Redesigning a nanobody against the sulfurtransferase subunit TusC

The target was TusC from Oceanospirillales: MMSEQRILIIVRHPPIGSSWVREALEAALVGAALGQSISLLFMGEGVLALLPDQQTGPLGQKGTGAMIDVLPLYDIEQIHVDQESLERLGLRQEQLNCETRLASPVNLITQHDLVLNF

The starting design was a 124-residue nanobody: QVKLEESGGGSVQTGGSLRLTCAASGRTSILDIMGWFRQAPGKEREFVSGIELSGGSTGYADSVKGRFTISRDNAKNTVDLQMNSLKPEDTAIYYCAAWDLSITIILFREANYWGQGTQVTVSS

In silico complex, binder last:
């Protein structure tokens, strides 16, 4: 029986042009299914994954958006976003497609046993 | 391949200030975060403060927020910890720590690189 660990998954890469965001979300869902405590931190261009499809342009991010929508069903409710990253991209927290908490990345990292970086 | 050297420790009275410096040398370009842990006698080593070297994002333990300030100088590869309003419970060996986040799996409490430690003593 696996012991519960506090796992932080960092999403740094944009949702378009690679599979990084999808892979991060898959790792989060698998970890939660295995009984681990999962928190997510979106920073850098990874915060773009949290925008609704209409606000991310004509290419859309429909695959990753659907995965983000189901996170609460897997008891993944600790979804964090780096405020400095939002400001650098000219975004507000209110534009995001899910409930998020602003976090300092360094503080958040120190509160977890394991960090997976995407 | 990375060496961390602390300086600035010493003894002060309650309410005093000290400034610690950690200098990194060697393959410093791989470092993403630098920071400080401390260990008081009979206690486990605990996180104090850290800073992300590229973006400047900072973090602090609750016990030091508002009293300690971490800063970086990327040109010199140094990180400073300004410690104000010191209390006797801040007495500890302070260790510089550094992390390379290019590794996909990181155990944060086990930093990739450690300094030798510098003693800070705060007397009543």

The site lay mainly at the target's C-terminal end, with a helix from Pro105 to Gln111, a turn at His112 and Asp113, and a strand from Leu114 to Asn117. Arg6, Arg12, Met43, Asp82 and Ser104 were nearby. Nanobody residues are numbered sequentially, not by an antibody scheme.

Nothing here was measured, as all structures and outcomes came from a predictive model. Each round modified the best design so far, beginning with a nanobody that could not be placed reliably on the target.

Round 1 put phenylalanine in place of the binder's Gly50 (CDR2) and tyrosine in place of Arg109 (CDR3), neither of which had assignable contacts. Predicted affinity came out lower, and the pair was dropped. The placement stayed uncertain, leaving no contacts to explain why.

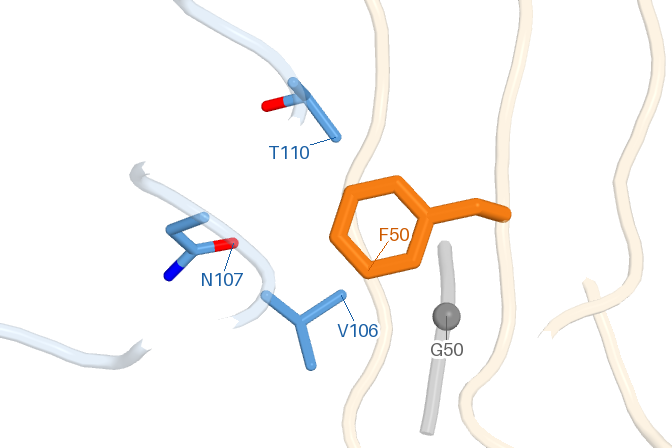
Phenylalanine in place of Gly50 with target Val106, Asn107 and Thr110, showing the old side chain in gray, the new in orange and the target's residues in blue. Here and below, any dashes link polar atoms that lie close in one sampled model; the description keeps to bonds found in a majority of the models.

Round 2 tried leucine alone in place of the binder's Arg109. This was a predicted loss for binding and was discarded. Removing the positive charge may have mattered, but no dependable pose supported that guess.

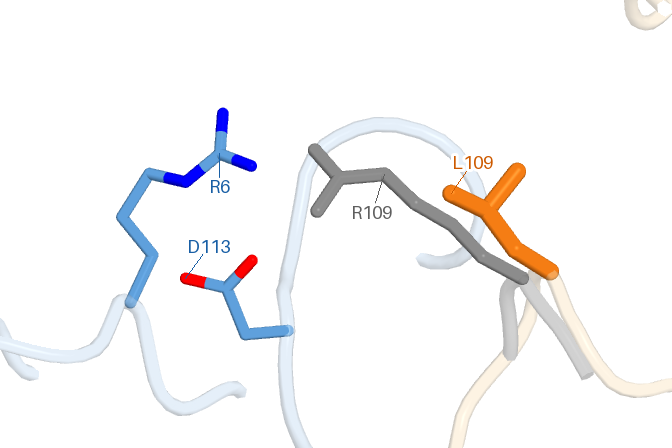
Leucine in place of Arg109, with target Arg6 and Asp113.

Round 3 put lysine in place of Glu52 in CDR2, whose partners were also unknown. The charge reversal weakened modelled binding and was not kept. The complex remained unresolved.

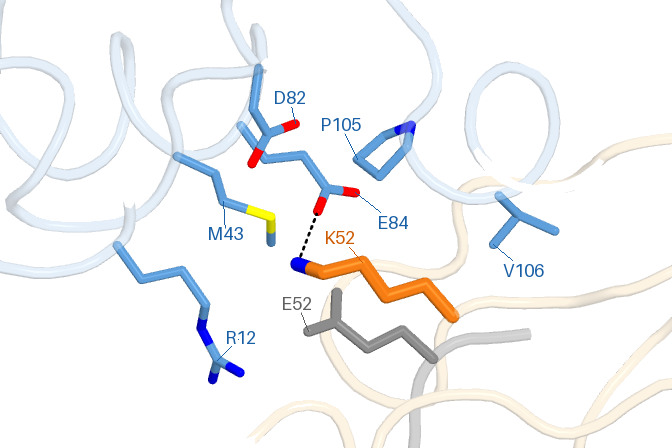
Lysine in place of Glu52, with target Arg12, Asp82 and Glu84.

Round 4 combined leucine in place of Phe108 with lysine in place of Arg109, both in the still unplaced CDR3. Computed affinity was maintained, so the starting design stayed. Both replacements preserved the character of the side chain, one hydrophobic and one positive, which may be why little changed.

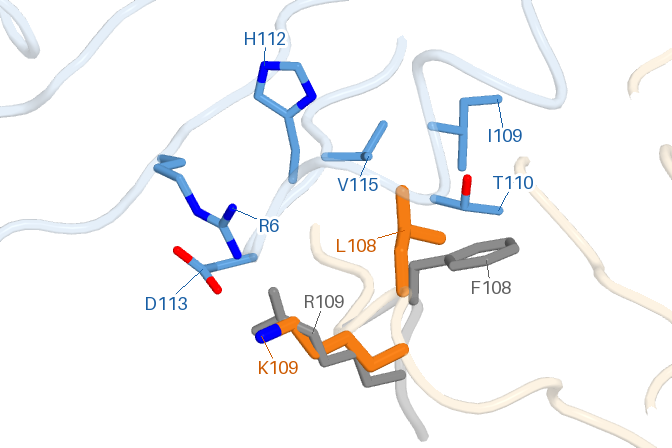
Leucine in place of Phe108 and lysine in place of Arg109, with target Ile109, Thr110 and Asp113.

Round 5 put leucine in place of Gly50 and tyrosine in place of Ser57, two small CDR2 residues without known contacts. Predicted binding went down and both were dropped. With no trustworthy pose, neither could be singled out.

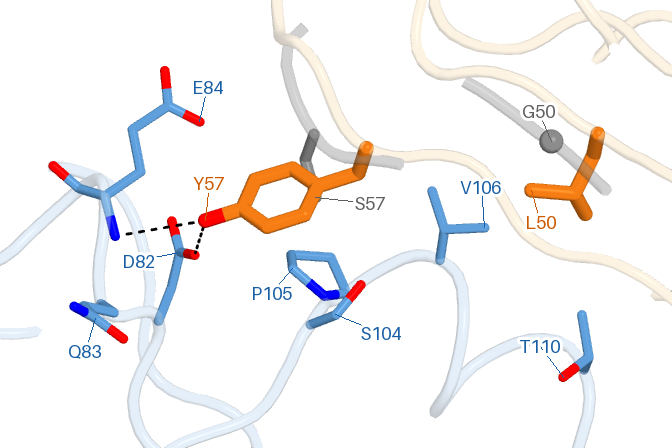
Leucine in place of Gly50 and tyrosine in place of Ser57, with target Glu84, Ser104 and Val106.

Round 6 tried isoleucine in place of Leu101 in CDR3, again with no established partners. The binder was expected to grip about as tightly as before, and leucine stayed. The swap only moved a branch in the side chain, and the pose was still uncertain.

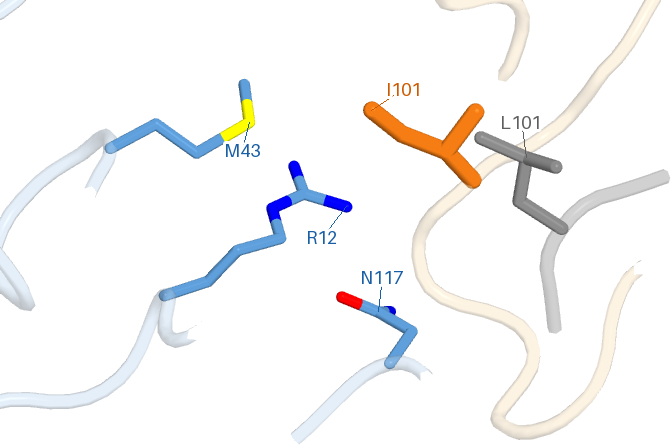
Isoleucine in place of Leu101, with target Arg12, Met43 and Asn117.

Round 7 returned to the binder's unplaced charged residues, with tyrosine in place of Glu52 and tryptophan in place of Arg109. Modelled affinity turned out lower, and the pair was discarded. No interface emerged to show why.

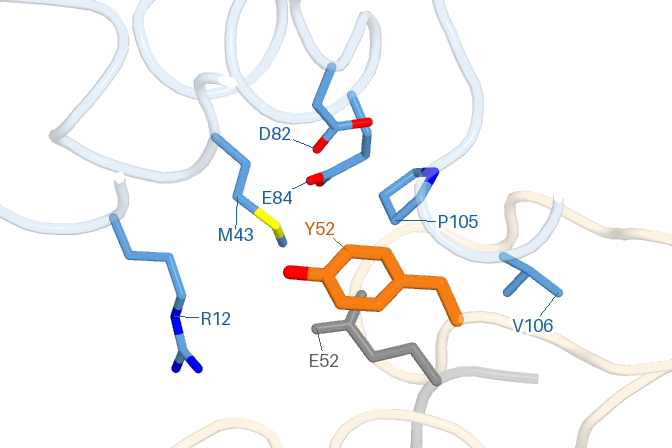
Tyrosine in place of Glu52, with target Arg12, Asp82 and Val106.

Round 8 put valine in place of Ile51 and serine in place of Glu52, CDR2 neighbours with no defined contacts. This was a computed loss for binding and was not kept. Every design lacking Glu52 had now fared worse, although none had a pose that could supply a reason.

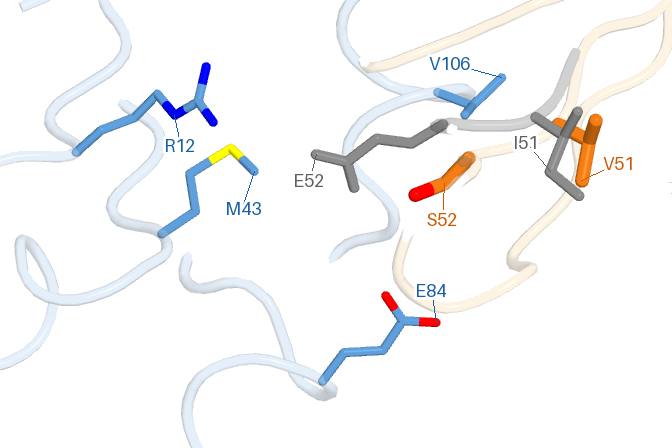
Valine in place of Ile51 and serine in place of Glu52, with target Arg12, Glu84 and Val106.

Round 9 put proline in place of both Ser57 in CDR2 and Thr104 in CDR3, whose contacts were undetermined. The pair improved predicted binding and was carried forward. The nanobody now had a credible pose, with Pro57 resting against target Ser104 and Pro104 forming a main-chain hydrogen bond with target Asn117. Proline restricts the backbone and may have held the loops in a suitable shape, though the two replacements could not be judged separately.

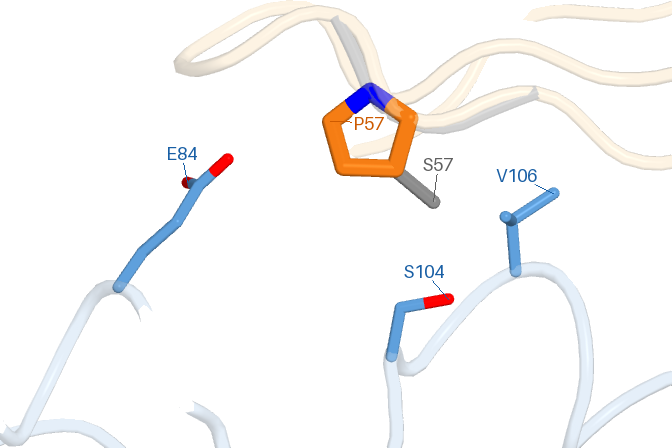
Proline in place of Ser57, with the old binder laid onto the new pose beside target Glu84, Ser104 and Val106.

Round 10 put alanine in place of Gly59, which grazed target Val106 and Asn107, and arginine in place of Leu107, which grazed target Asp113 and Leu114. Computed affinity improved, and both were kept. Ala59 settled against its two neighbours, while Arg107 remained a glancing contact and the binder's Phe108 lost touch with target Ile109. The added methyl group plausibly filled a small gap, but it was never tested alone.

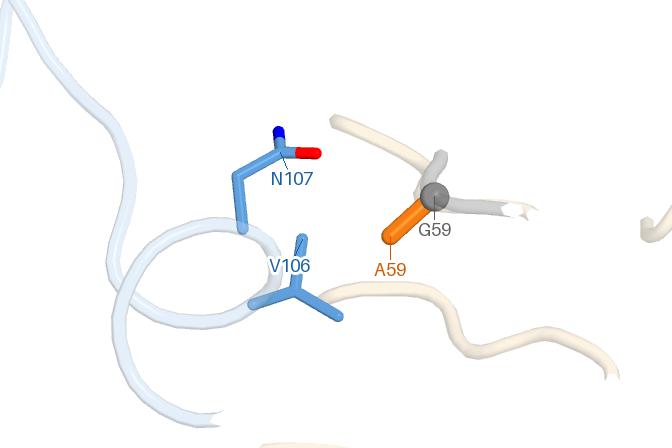
Alanine in place of Gly59, with target Val106 and Asn107.

Round 11 tried phenylalanine in place of the binder's Ile106, whose backbone hydrogen-bonded to that of target Val115. Predicted binding went up, and the replacement was kept. Phe106 preserved the bond and laid its ring against Val115, while Phe108 regained target Ile109. The larger side chain probably covered hydrophobic surface that isoleucine had missed.

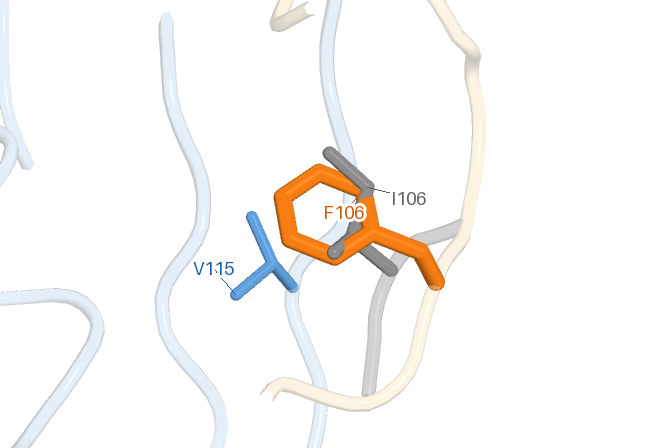
Phenylalanine in place of Ile106, with target Val115.

Round 12 put histidine in place of that Phe106, with its ring and backbone contacts to target Val115. The binder was expected to grip more loosely, so phenylalanine stayed. His106 kept the backbone bond and hydrogen-bonded to target Asn117, but no longer leaned on Val115. The binder's Leu101 moved from target Met43 and Pro105 to Ile109, which Trp99 let go. A polar bond apparently could not repay the lost hydrophobic contact.

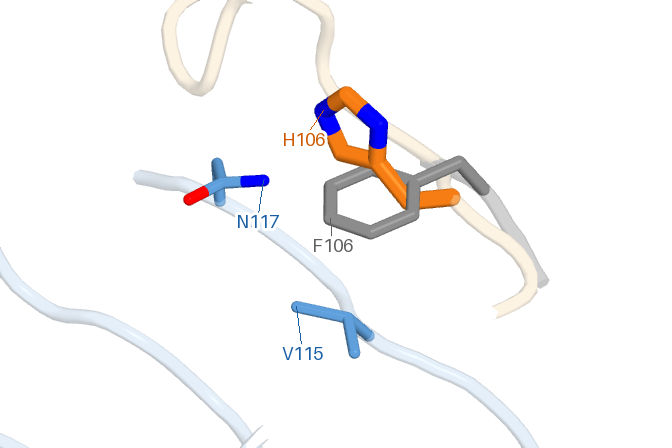
Histidine in place of Phe106, with target Val115 and Asn117.

Round 13 put glycine in place of the binder's Phe108, which sat against target Ile109 and Thr110. Modelled affinity turned out higher, and glycine was kept. Gly108 formed main-chain hydrogen bonds with target His112 and Asp113, and the binder's Trp99 and Arg109 reached target Thr110. Removing the ring seemingly let the backbone approach closely. That appeared to outweigh Arg109 nearing the like-charged target Arg6, and the loss of hydrogen bonds from Glu52 to target Ser104 and from Thr58 to target Asn107.

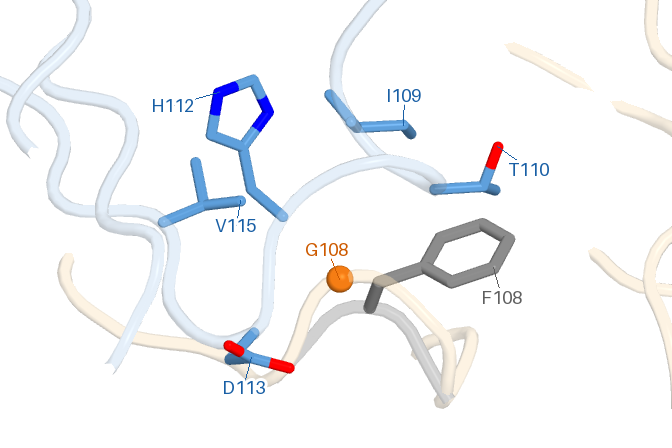
Glycine in place of Phe108, with target Thr110, His112 and Asp113.

Round 14 combined valine in place of Ile103, which only brushed target Asn117, with phenylalanine in place of Gly108, the backbone partner of target His112 and Asp113. This was a predicted loss for binding and was dropped. Val103 stayed marginal, while Phe108 returned to target Ile109 and Thr110, giving up the backbone bonds. Trp99 and Arg109 lost Thr110. This largely undid the previous round, making the ring the likelier cause.

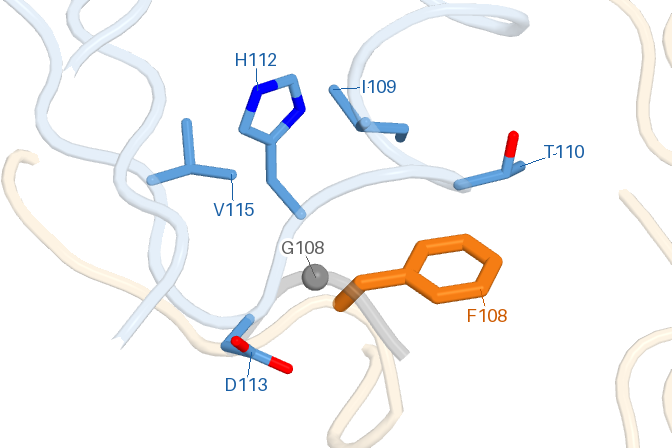
Phenylalanine in place of Gly108, with target Ile109, Thr110, His112 and Asp113.

Round 15 put leucine in place of Gly50, which hardly reached target Val106, and phenylalanine in place of Trp99, which lay against target Ile109 and Thr110. Together they improved computed binding and were kept. Leu50 nestled against Val106, Phe99 retained Ile109, and Glu52 recovered its bond to target Ser104. Ala59 lost target Asn107, and Leu101 lost a bond to target Asn117. Leucine at 50 had been part of a losing pair in round 5, so any benefit probably depended on context, perhaps the settled pose or the smaller ring at 99.

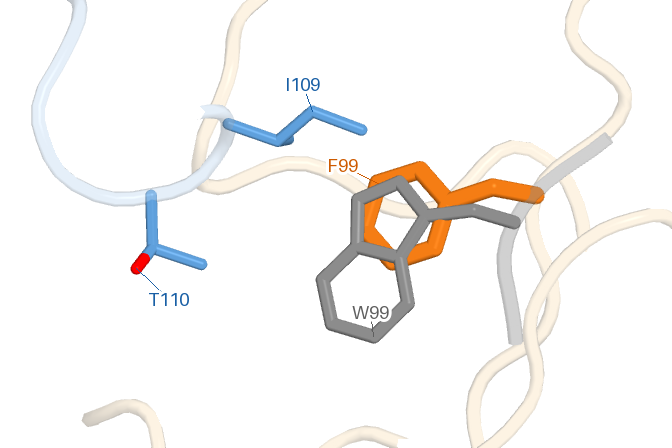
Phenylalanine in place of Trp99, with target Ile109 and Thr110.

Round 16 put methionine in place of Phe106, by then touching target Ile109 and Val115, and leucine in place of Gly108, backbone-bonded to target Asp113. Predicted affinity worsened, and both were discarded. Met106 kept the same partners, but Leu108 traded its backbone bond for contact with target Thr110. The binder's Ile33 and Leu101 lost target Pro105, and Phe99 lost Ile109. Bulk at 108 again seemed to displace the loop, though methionine may have contributed.

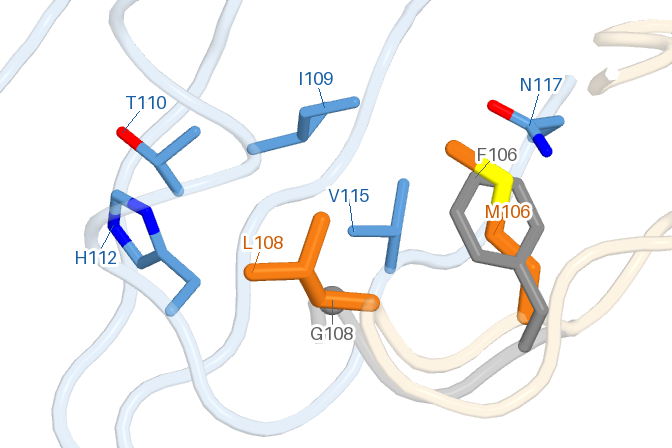
Methionine in place of Phe106 and leucine in place of Gly108, with target Ile109, Thr110 and Val115.

Round 17 tried methionine in place of the binder's Ile51, which only skimmed target Val106. Modelled binding stayed put, and isoleucine remained. Met51 was equally peripheral, which likely explains the indifference, although Glu52 lost its bond to the Val106 backbone.

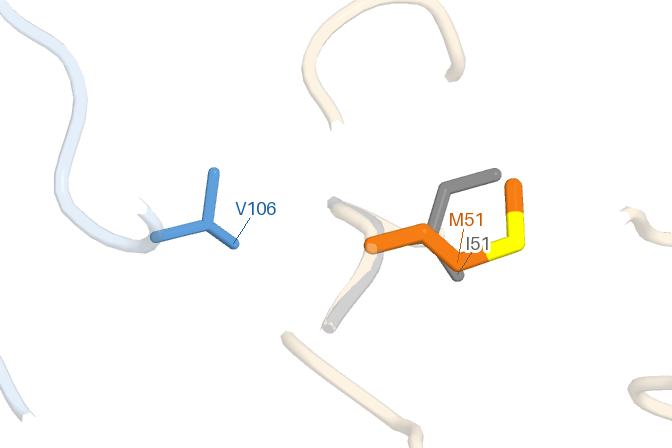
Methionine in place of Ile51, with target Val106.

Round 18 put histidine in place of Leu50, which pressed on target Val106, and proline in place of Leu101, which touched target Arg12, Met43 and Pro105 and hydrogen-bonded through its backbone to Arg12. The binder was expected to grip far more loosely, and the pair was rejected. It could no longer be placed reliably. Histidine brought polarity to a hydrophobic contact, and proline shortened a well-connected side chain while constraining the loop, so either could have been responsible.

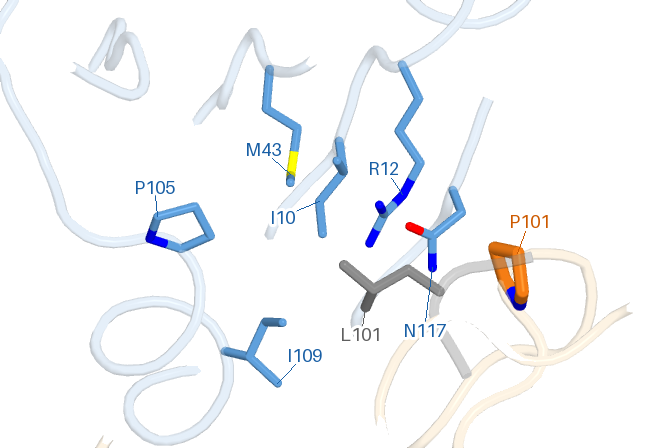
Proline in place of Leu101, with target Arg12, Met43 and Pro105.

The best design overall came from round 15, with a confidently modelled interface and far better predicted binding than the start. It carried Leu50, Pro57, Ala59, Phe99, Pro104, Phe106, Arg107 and Gly108: QVKLEESGGGSVQTGGSLRLTCAASGRTSILDIMGWFRQAPGKEREFVSLIELSGGPTAYADSVKGRFTISRDNAKNTVDLQMNSLKPEDTAIYYCAAFDLSIPIFRGREANYWGQGTQVTVSS

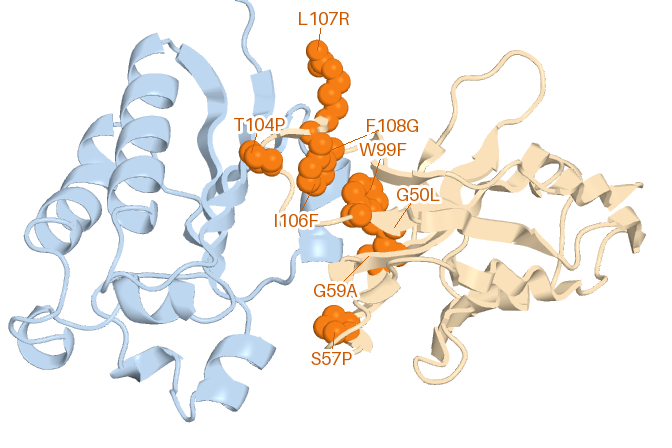
The final complex, with the target in pale blue, the binder in pale orange and the side chains that differ from the start as orange spheres.

For this target, the predictions favored a CDR3 whose backbone hydrogen-bonded along the C-terminal strand, with Pro104 at target Asn117, Phe106 at Val115 and Gly108 at Asp113. Position 106 did best with a large nonpolar ring, and 108 with no side chain. They also favored hydrophobic cover for the target's helix: Ile33, Leu50 and Ala59 around Val106, Phe99 on Ile109, framework Phe47 on Thr110, and Leu101 across Arg12, Met43 and Pro105, with Pro57 against the adjacent Ser104.

Two original charged residues looked worth keeping, though they were only varied before a pose emerged. The binder's Glu52 hydrogen-bonded to target Ser104 and the Val106 backbone, and its Arg109 formed a salt bridge with target Asp113. The predictions argued against histidine at 106, bulk at 108, hydrophobic or aromatic residues at 109, and histidine at 50 combined with proline at 101.